Scientist: The target is the divalent-cation tolerance protein CutA from Alphaproteobacteria: MDSPVLVYTTWPKMETAAGAGQALVERKLAACVNIMPEMVSIFPWRGRVEEVREVVMIIKTRQDRLEETMSAVAEMHPYDTPAVLALPLMAVHPGYAKWIVEETTEA

The starting antibody Fv, numbered sequentially along each chain, is: VH: QVQLVESGPALVKPTQTLTLTCSFSGFSLSATKSFTSWIRQPPGKALEWLALINWADKKYYSSSLKTRLTISKDTSKSQVVLTMTNMDPVDTATYYCARQDKTDPVDQQRKDLWGRGTLVTVSS VL: QPVLTQPPSASGTPGQRVTISCSGSSSSLGGYFISWYQQVPGTAPKLLIYGNSDRASGVPDRFSGSKSATSASLAISGLQSEDEADYYCAALDFTKEPTAVFGGGTKLTVL

Predicted starting complex, target first:
């Protein structure tokens, strides 16, 4: 199944996310990654509501590479239980969909 | 308190197989995702990474030594084991195990633990 | 597999800032995560810096790490006599299989 898919993931800081993004693109596990430099995470943790500053990464990949991509993210990620979520796409610009598939295909 | 202790023979003859055990105390291997590595250091020389095993039992090896190395873990015994075949005098070194734990969004400072090392001498 | 090159020695006097470099042989370090270790002779190595610039637990602020496209650096400000040790950079390479390599080490002397 060659459908494009997104992976949403969050990281403690930009440098860590950028290094992971570089590795994902070099391995052709992602066609590209987008990293948004700052967001606030609010979540329950050990009986308290915590607030931290993090970055958001959106990974553009394809269904056939999804499992390997999520595994690679978990290995590179500093967290024990990182936020890594696959997001299906309802529609994709046809040229962009083709590009995602091409850039995630082994030569 | 978490501790790592390397154990194995202090003397190995050339061509023999070395088996080293890294024992963890005060911590379960499955309680927190971690990488466990073996690293060696010949006397007076640089550190050399040998092998790594992750929480999902994925195993990775030094490319130059891959054919001689096997890493495994026994979660029930809190042990990680390294086997190195066909030992040679150039393999004389202090062998370390080390554990690299994952963090969480609140306590982001990583804690690494190293054993004190065990000297293995390879001599006829 | 990257080859990490460090100067074999470095020196400074108490209170100074010293930097120790770590350069890749011929490729970008963009997909690598650089760590720095301190080893006092006769002891196991101790992690100082991971993830290029993050300090490990219990490491004082005077130790800092950075990475550029082709090299990484460890900086030690406010140099103290107990900083005399060997320092190793290491790279975790996630661009293929996760593997690690150490630099050759730098012996830091505090004059």
């Amino acid at each position: 199944m060659d459908s494009p898919v997104l992976v949403y993931t969050t990281w403690p800081k930009m440098e860590t996310a950028a290094g992971a993004g570089q590795a994902l693109v070099e391995r052709k596990l992602a066609a590209c990654v987008n990293i948004m430099p700052e967001m606030v995470s609010i979540f329950p943790w050990r009986g308290r509501v915590e607030e931290v500053r993090e970055v958001v990464m959106i990974i553009k990949t394809r269904q056939d590479r999804l499992e390997e991509t999520m595994s690679a993210v978990a290995e590179m990620h500093p967290y024990d239980t990182p936020a890594v979520l696959a997001l299906p796409l309802m529609a994709v610009h046809p040229g962009y969909a083709k590009w995602i598939v091409e850039e995630t295909t082994e030569a | 308190q978490v501790q790592l202790v390397e154990s194995g023979p202090a003397l190995v003859k050339p061509t023999q197989t070395l088996t080293l055990t890294c024992s963890f105390s005060g911590f379960s291997l499955s309680a927190t995702k971690s990488f466990t590595s073996w690293i060696r250091q010949p006397p007076g020389k640089a550190l050399e990474w040998l092998a790594l095993i992750n929480w999902a039992d994925k195993k990775y090896y030094s490319s130059s030594l891959k054919t001689r190395l096997t890493i495994s873990k026994d979660t029930s015994k809190s042990q990680v084991v390294l086997t190195m075949t066909n030992m040679d005098p150039v393999d004389t070194a202090t062998y370390y195990c080390a554990r690299q734990d994952k963090t969480d969004p609140v306590d982001q400072q990583r804690k690494d633990l190293w054993g004190r090392g065990t000297l293995v001498t390879v001599s006829s | 597999q990257p080859v990490l090159t460090q100067p074999p020695s470095a020196s400074g006097t108490p209170g100074q800032r010293v930097t120790i470099s770590c350069s890749g042989s011929s490729s970008s370090l963009g997909g690598y995560f650089i760590s720095w270790y301190q080893q006092v002779p006769g002891t196991a190595p101790k992690l100082l810096i991971y993830g290029n610039s993050d300090r490990a637990s219990g490491v004082p602020d005077r130790f800092s790490g950075s990475k550029s496209a082709t090299s990484a650096s460890l900086a030690i400000s406010g140099l103290q006599s107990e900083d005399e040790a060997d320092y190793y950079c290491a790279a975790l390479d996630f661009t293929k299989e996760p593997t690690a390599v150490f630099g050759g080490g730098t012996k830091l002397t505090v004059l």

Colleague: All structures here, and all verdicts on binding, are computed rather than measured.

Scientist: L:Phe94, in light-chain CDR-L3, rests against the target's Glu75 and Met76. Is L:Phe94Val predicted to enhance binding?

Colleague: No, it is predicted to reduce it. Valine's backbone hydrogen-bonds to target Arg27, but the ring's contacts vanish, and heavy-chain H:Phe35, H:Trp55 and H:Tyr60 lose packing around Ala74 and Glu75. The ring probably steadies both chains against this target helix.

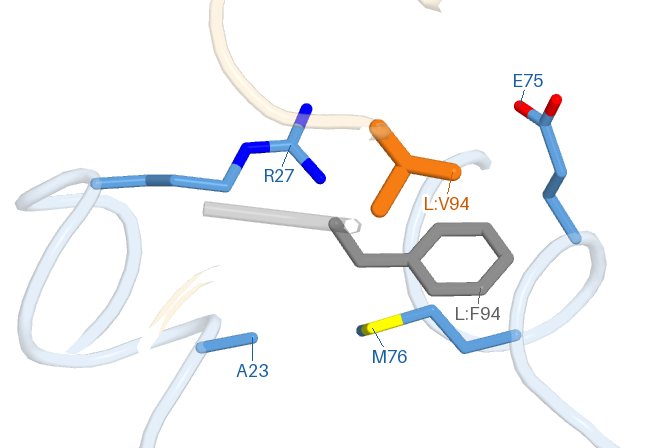
L:Phe94Val near Ala23, Arg27, Glu75 and Met76, with the old side chain gray, the new one orange and target residues blue. The close-ups each come from a single predicted structure, whose polar contacts are dashed; the text counts only contacts that most of the models share.

Scientist: L:Gly30 in CDR-L1 only grazes Gly19 and Gln22. Is L:Gly30Lys likely to harm binding?

Colleague: No, it is likely beneficial, and this mutant becomes the current lead. Lysine lies against Gln22, plausibly covering surface that glycine cannot reach, although H:Asp104 loses its salt bridge to Arg46.

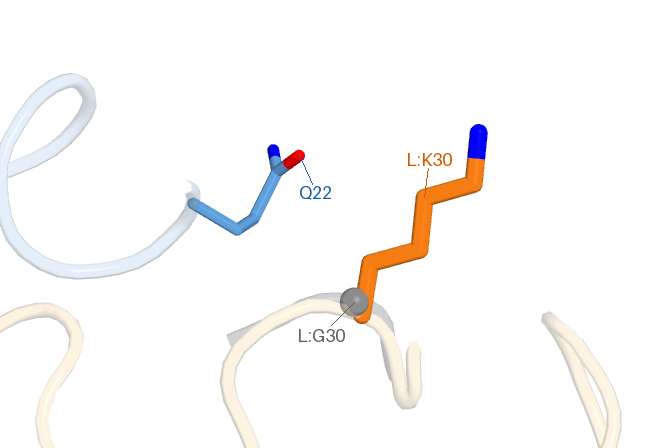
L:Gly30Lys beside target Gln22.

Scientist: H:Thr103 in CDR-H3 pairs backbones with Pro78 and Asp80, and its side chain hydrogen-bonds to Pro78's backbone. L:Leu29 has no steady contact, and L:Lys96's backbone bonds to Arg27. Should I expect H:Thr103Gly/L:Leu29Ile/L:Lys96Arg to boost binding?

Colleague: No, expect a decline. Glycine keeps the backbone pairing but loses the side-chain bond, isoleucine makes no lasting contact, and arginine merely brushes Arg27. H:Lys58 also loses a bond to Ser71. Lost bonds or a floppier loop could be responsible.

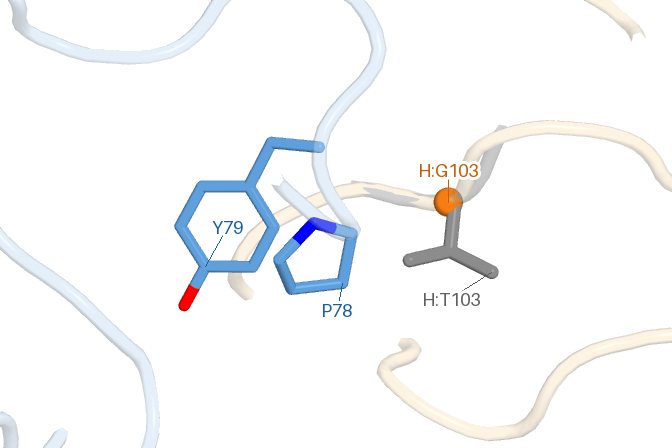
H:Thr103Gly beside target Pro78 and Tyr79.

Scientist: L:Phe33 in CDR-L1 covers Thr16, Gly19, Ala20 and Met76. Claim: L:Phe33Thr and the current lead are predicted to bind about equally. True or false?

Colleague: False; the mutant's predicted binding is worse. Threonine makes no steady contact, and L:Lys30, L:Ser53 and L:Phe94 each lose some hold. Small glycine and alanine residues leave a shallow patch on the helix that seems to need a broad side chain.

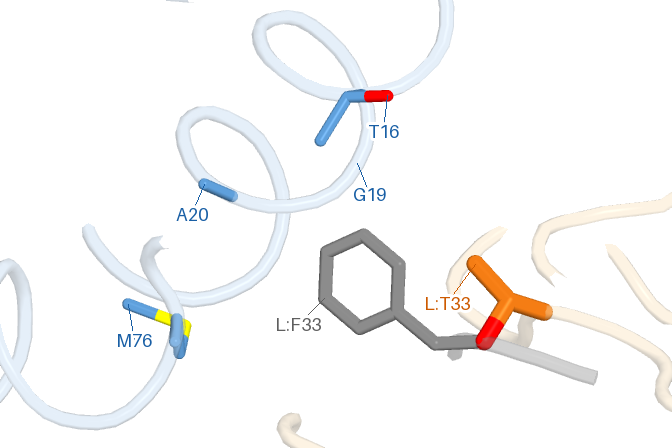
L:Phe33Thr with target Thr16, Gly19, Ala20 and Met76.

Scientist: H:Gln108 in CDR-H3 leans on Tyr79. Does H:Gln108Phe enhance modelled binding?

Colleague: No, modelled binding is essentially unaltered, so the current lead stays. The ring reaches Pro12 and Pro78 as well as Tyr79, but extra nonpolar contact here apparently isn't enough.

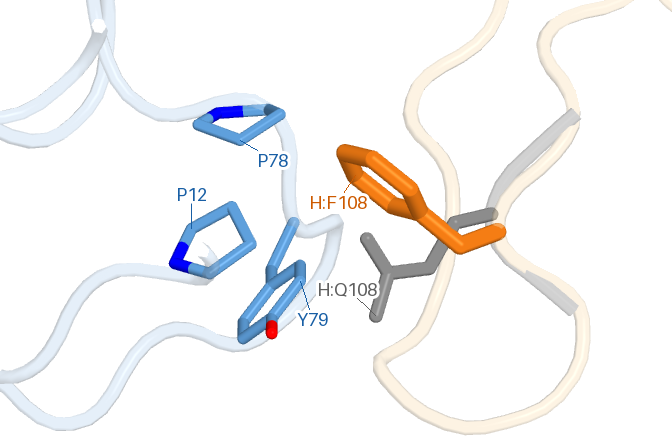
H:Gln108Phe among target Pro12, Pro78 and Tyr79.

Scientist: H:Lys102 in CDR-H3 hydrogen-bonds to the backbone of Ala74, Glu75 and His77 and lies along Pro78, Tyr79 and Asp80. H:Gln108 touches Tyr79, and L:Asp54 forms a salt bridge with Lys13. Is H:Lys102Leu/H:Gln108Phe/L:Asp54Gly likely to be harmful?

Colleague: Yes, likely very harmful. The complex can't be placed reliably, so new contacts are unknown. H:Gln108Phe was neutral alone, casting suspicion on the other mutations. Lysine's charge suits the carbonyls exposed at a helix end, which leucine cannot bond to, and glycine cannot form a salt bridge.

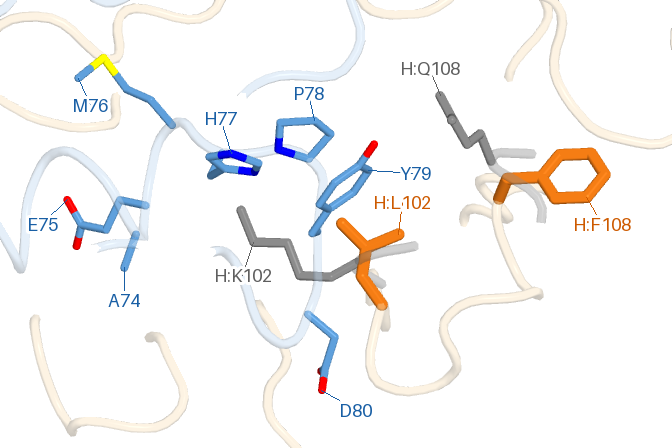
H:Lys102Leu and H:Gln108Phe laid onto the earlier design's pose, beside target Ala74 through Asp80.

Scientist: In CDR-H3, H:Thr103 bonds to Pro78 and Asp80, H:Pro105 sits against Phe43 and Tyr79, and H:Gln108 touches Tyr79. Should I expect a boost from H:Thr103Tyr/H:Pro105Lys/H:Gln108Arg?

Colleague: Yes, a boost is likely, and this becomes the current lead. Tyrosine keeps the backbone pairing and adds packing against Pro78 and Tyr79. Lysine retains proline's aromatic partners, and arginine hydrogen-bonds to the backbone of Pro12 and Arg53. The added packing and bonds may both help, but their shares can't be separated.

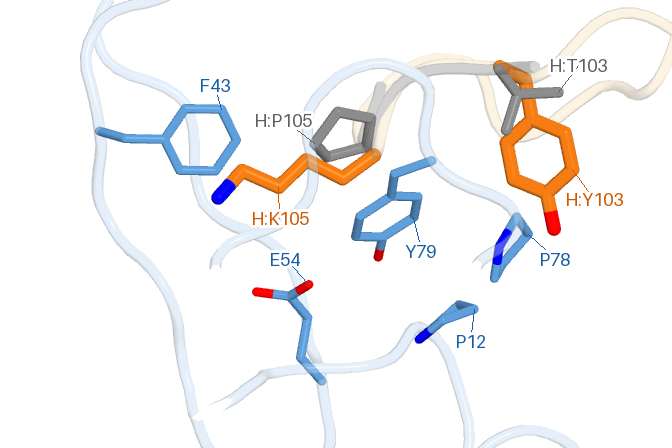
H:Thr103Tyr and H:Pro105Lys with target Pro12, Phe43, Glu54, Pro78 and Tyr79.

Scientist: H:Asp104 touches Trp45, H:Arg108 bonds to Pro12 and Arg53, and L:Phe33 covers Thr16, Gly19 and Ala20. Claim: H:Asp104Ser/H:Arg108His/L:Phe33Leu matches the current lead's predicted binding. True or false?

Colleague: False; it is predicted to bind far worse. Serine still touches Trp45, but histidine trades the backbone bonds for a bond and packing with Tyr79, and leucine keeps only Thr16. L:Asn52 also loses Glu15. Shorter reach at H:108 and L:33 is a plausible cause.

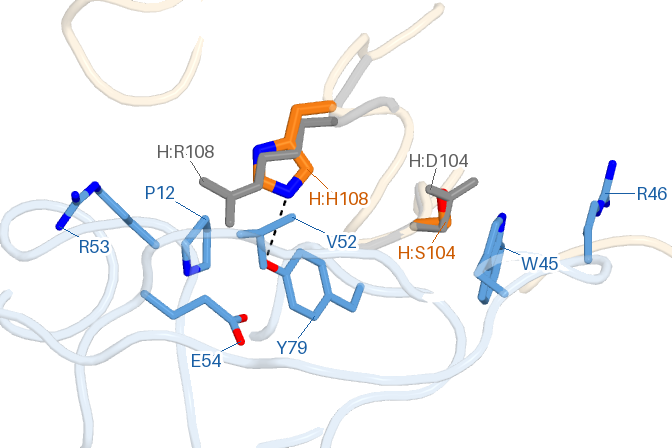
H:Arg108His and H:Asp104Ser near target Pro12, Trp45, Arg46, Arg53 and Tyr79.

Scientist: L:Asn52 in CDR-L2 touches and hydrogen-bonds to Glu15. Is L:Asn52Asp predicted to enhance binding?

Colleague: No, predicted binding is about the same, and the mutation isn't kept. Aspartate lets go of the like-charged Glu15, while L:Gly51's backbone bonds to Lys13 and L:Phe33 regains Met76. These changes may cancel out.

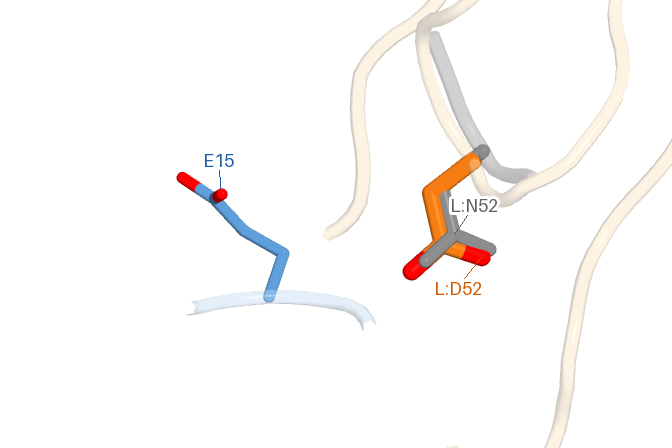
L:Asn52Asp beside target Glu15.

Scientist: H:Arg110 in CDR-H3 has no lasting contact with the target. Is H:Arg110Leu likely to be harmful?

Colleague: No, likely neutral, leaving the current lead in place. Leucine doesn't engage the target either, which probably explains the indifference.

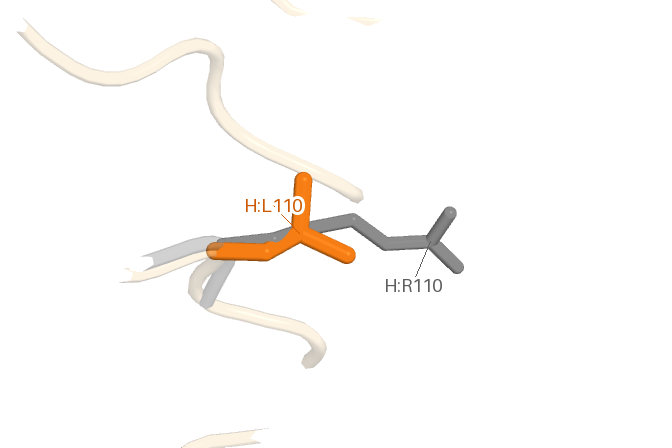
H:Arg110Leu, with no target residue close enough to draw.

Scientist: H:Asn54 in CDR-H2 hydrogen-bonds to Glu75, H:Val106 nestles against Phe43, Trp45 and Glu50, and L:Ser53 bonds to Lys13. Should I expect H:Asn54Leu/H:Val106Thr/L:Ser53Asp to boost binding?

Colleague: No, expect a decline. Threonine keeps valine's contacts. Leucine touches Glu75 without bonding, and H:Trp55 and H:Tyr60 lose their packing there. Aspartate gains a salt bridge to Lys13 but sits near Glu15, so repulsion may add to the cost.

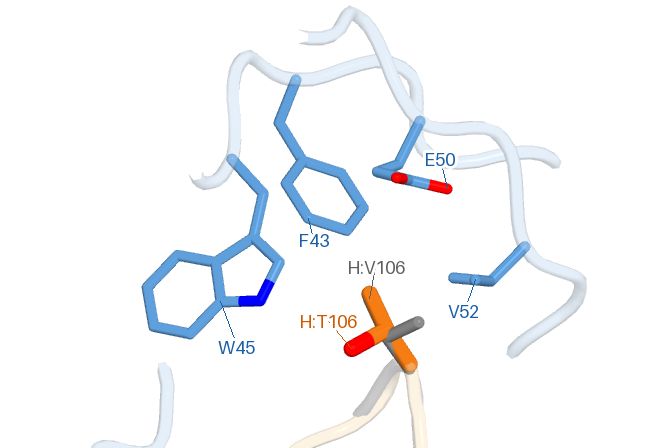
H:Val106Thr with target Phe43, Trp45, Glu50 and Val52.

Scientist: H:Lys105 lies against Phe43 and Tyr79, L:Lys30 against Gln22, and L:Asp54 pairs with Lys13. Claim: H:Lys105Trp/L:Lys30Thr/L:Asp54Tyr should bind about as well as the current lead. True or false?

Colleague: False; its computed binding is far worse. Tryptophan adds contacts with Trp45 and Thr81, and threonine still touches Gln22. However, tyrosine meets Lys13 without a salt bridge, and H:Arg108 loses its Pro12 bond while shifting toward Tyr79. The extra bulk may disturb polar contacts worth more than it adds.

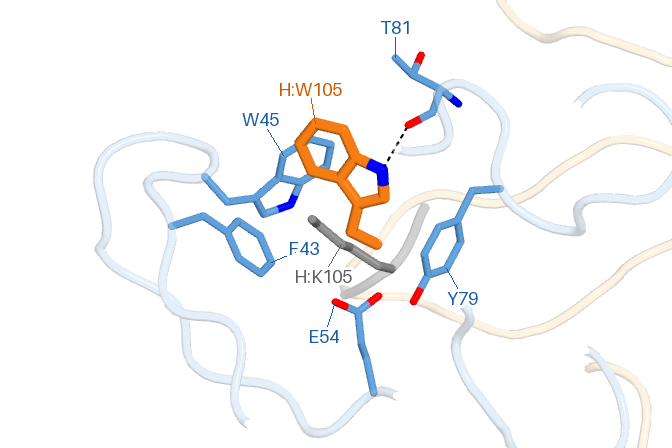
H:Lys105Trp among target Phe43, Trp45, Glu54, Tyr79 and Thr81.

Scientist: H:Phe35 in CDR-H1 touches Glu75, H:Arg108 bonds to Pro12 and Arg53, and L:Ser53 bonds to Lys13. Does H:Phe35Trp/H:Arg108Tyr/L:Ser53Ala enhance predicted binding?

Colleague: No, it sharply reduces predicted binding. Tryptophan still touches Glu75, but H:Trp55 and H:Tyr60 stop packing there, perhaps through crowding. Tyrosine touches Pro12 without arginine's bonds, alanine loses Lys13, and L:Asn52 loses its Glu15 bond. The missing hydrogen bonds probably contribute.

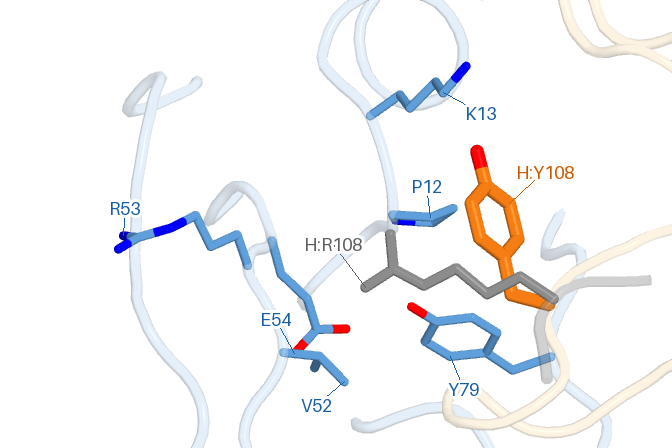
H:Arg108Tyr near target Pro12, Lys13, Arg53 and Tyr79.

Scientist: H:Phe35 rests on Glu75, L:Tyr32 in CDR-L1 has no steady contact, and L:Asn52 bonds to Glu15. Is H:Phe35Thr/L:Tyr32Met/L:Asn52Asp likely to be harmful?

Colleague: No, likely beneficial, and it becomes the current lead. Neither threonine nor methionine engages the target, and aspartate only grazes Glu15. The L:Gly51 bond to Lys13 and L:Phe33's contact with Met76 appear, but they also did with the neutral L:Asn52Asp alone. The contacts don't explain this gain.

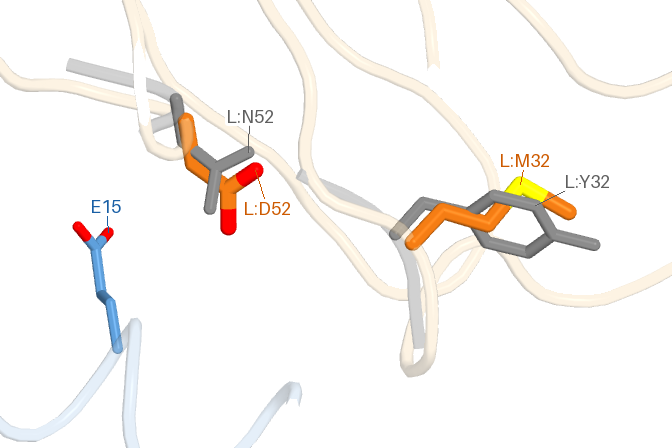
L:Asn52Asp and L:Tyr32Met, with target Glu15.

Scientist: H:Lys102 bonds to the backbone of Glu75 and His77 and lies along Pro78 through Asp80. H:Asp104 touches Trp45, and L:Pro98 in CDR-L3 skims Glu75. Should I expect a boost from H:Lys102Ile/H:Asp104Tyr/L:Pro98Asn?

Colleague: No, expect a steep decline. Tyrosine keeps Trp45 and asparagine bonds to Glu75, but isoleucine hardly reaches Asp80. H:Lys33 gives up a bond to Asp80's backbone for those of Ala74, His77 and Tyr79. That suggests the vacated site attracts a positive charge, though this stand-in doesn't rescue the prediction.

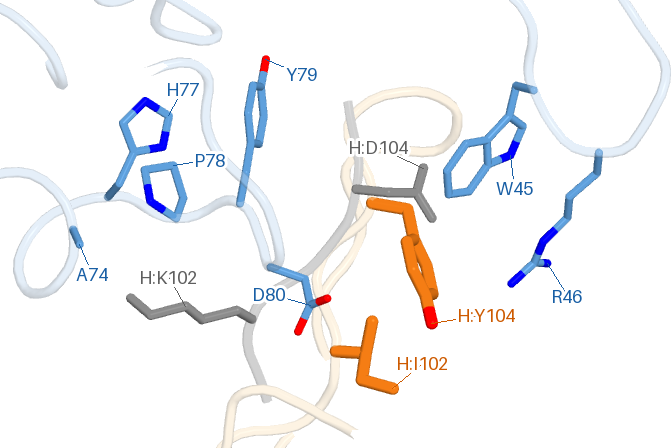
H:Lys102Ile and H:Asp104Tyr near target Trp45, Arg46 and His77 through Asp80.

Scientist: H:Asn54 bonds to Glu75, H:Lys58 in CDR-H2 bonds to Ser71 and forms a salt bridge with Glu75, and H:Lys102 caps the helix end. Claim: H:Asn54Gln/H:Lys58Glu/H:Lys102Gly equals the current lead in predicted binding. True or false?

Colleague: False; it is predicted to bind much worse. Glutamine touches Glu75 without bonding, glutamate puts a like charge beside it, and glycine scarcely meets Pro78 through Asp80. H:Lys33 again shifts toward Ala74 and His77. Repulsion and the lost cap could both matter.

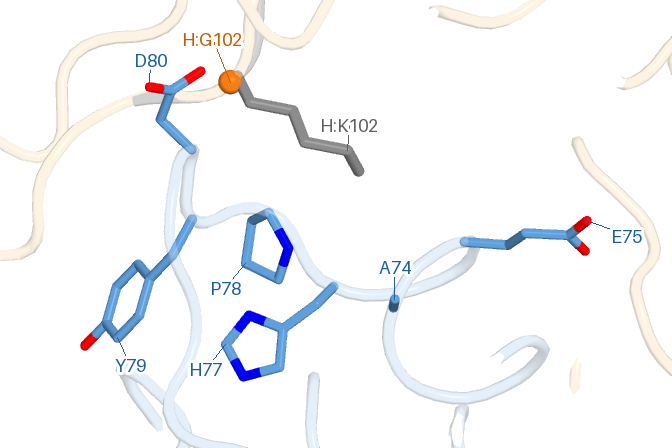
H:Lys102Gly beside target Ala74, Glu75 and His77 through Asp80.

Scientist: Which design comes out best overall?

Colleague: The one carrying L:Gly30Lys, H:Thr103Tyr/H:Pro105Lys/H:Gln108Arg and H:Phe35Thr/L:Tyr32Met/L:Asn52Asp. It is predicted to bind far better than the start, with a confidently modelled interface: VH: QVQLVESGPALVKPTQTLTLTCSFSGFSLSATKSTTSWIRQPPGKALEWLALINWADKKYYSSSLKTRLTISKDTSKSQVVLTMTNMDPVDTATYYCARQDKYDKVDRQRKDLWGRGTLVTVSS VL: QPVLTQPPSASGTPGQRVTISCSGSSSSLKGMFISWYQQVPGTAPKLLIYGDSDRASGVPDRFSGSKSATSASLAISGLQSEDEADYYCAALDFTKEPTAVFGGGTKLTVL

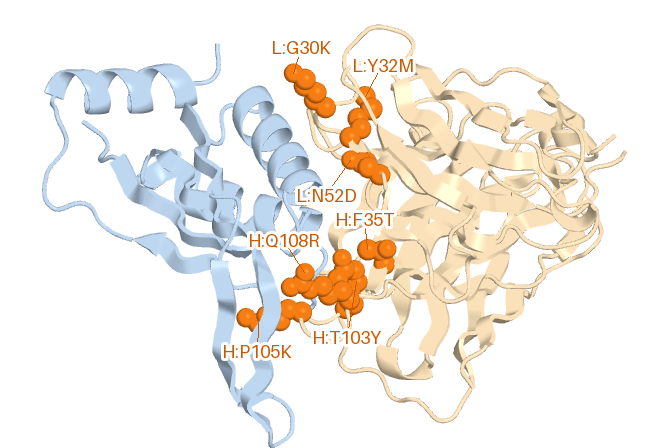
The final complex, with the target pale blue, the binder pale orange and side chains that differ from the start as orange spheres.

Scientist: What does this target want from a binder?

Colleague: Single mutations give the clearest evidence. The predictions favor aromatic rings at L:33, over Gly19 and Ala20, and L:94, against Glu75 and Met76, plus lysine at L:30 to reach Gln22.

The rest is inferred from combined mutations. In CDR-H3, the predictions favor H:Lys102 at the helix end, H:Tyr103 along Pro78 through Asp80, H:Lys105 and H:Val106 against the target's aromatics, and H:Arg108 reaching backbone carbonyls. Glu75 suits hydrogen-bond donors and positive charge, as from H:Asn54, H:Lys58 and H:Tyr60, while Lys13 suits L:Ser53 and the acidic L:Asp54. L:52 and H:110 tolerate the changes tried.

The predictions argue against shrinking the L:33 and L:94 rings, replacing H:Lys102, putting an acid at H:58 or L:53 beside target glutamates, and trading polar bonds for bulk.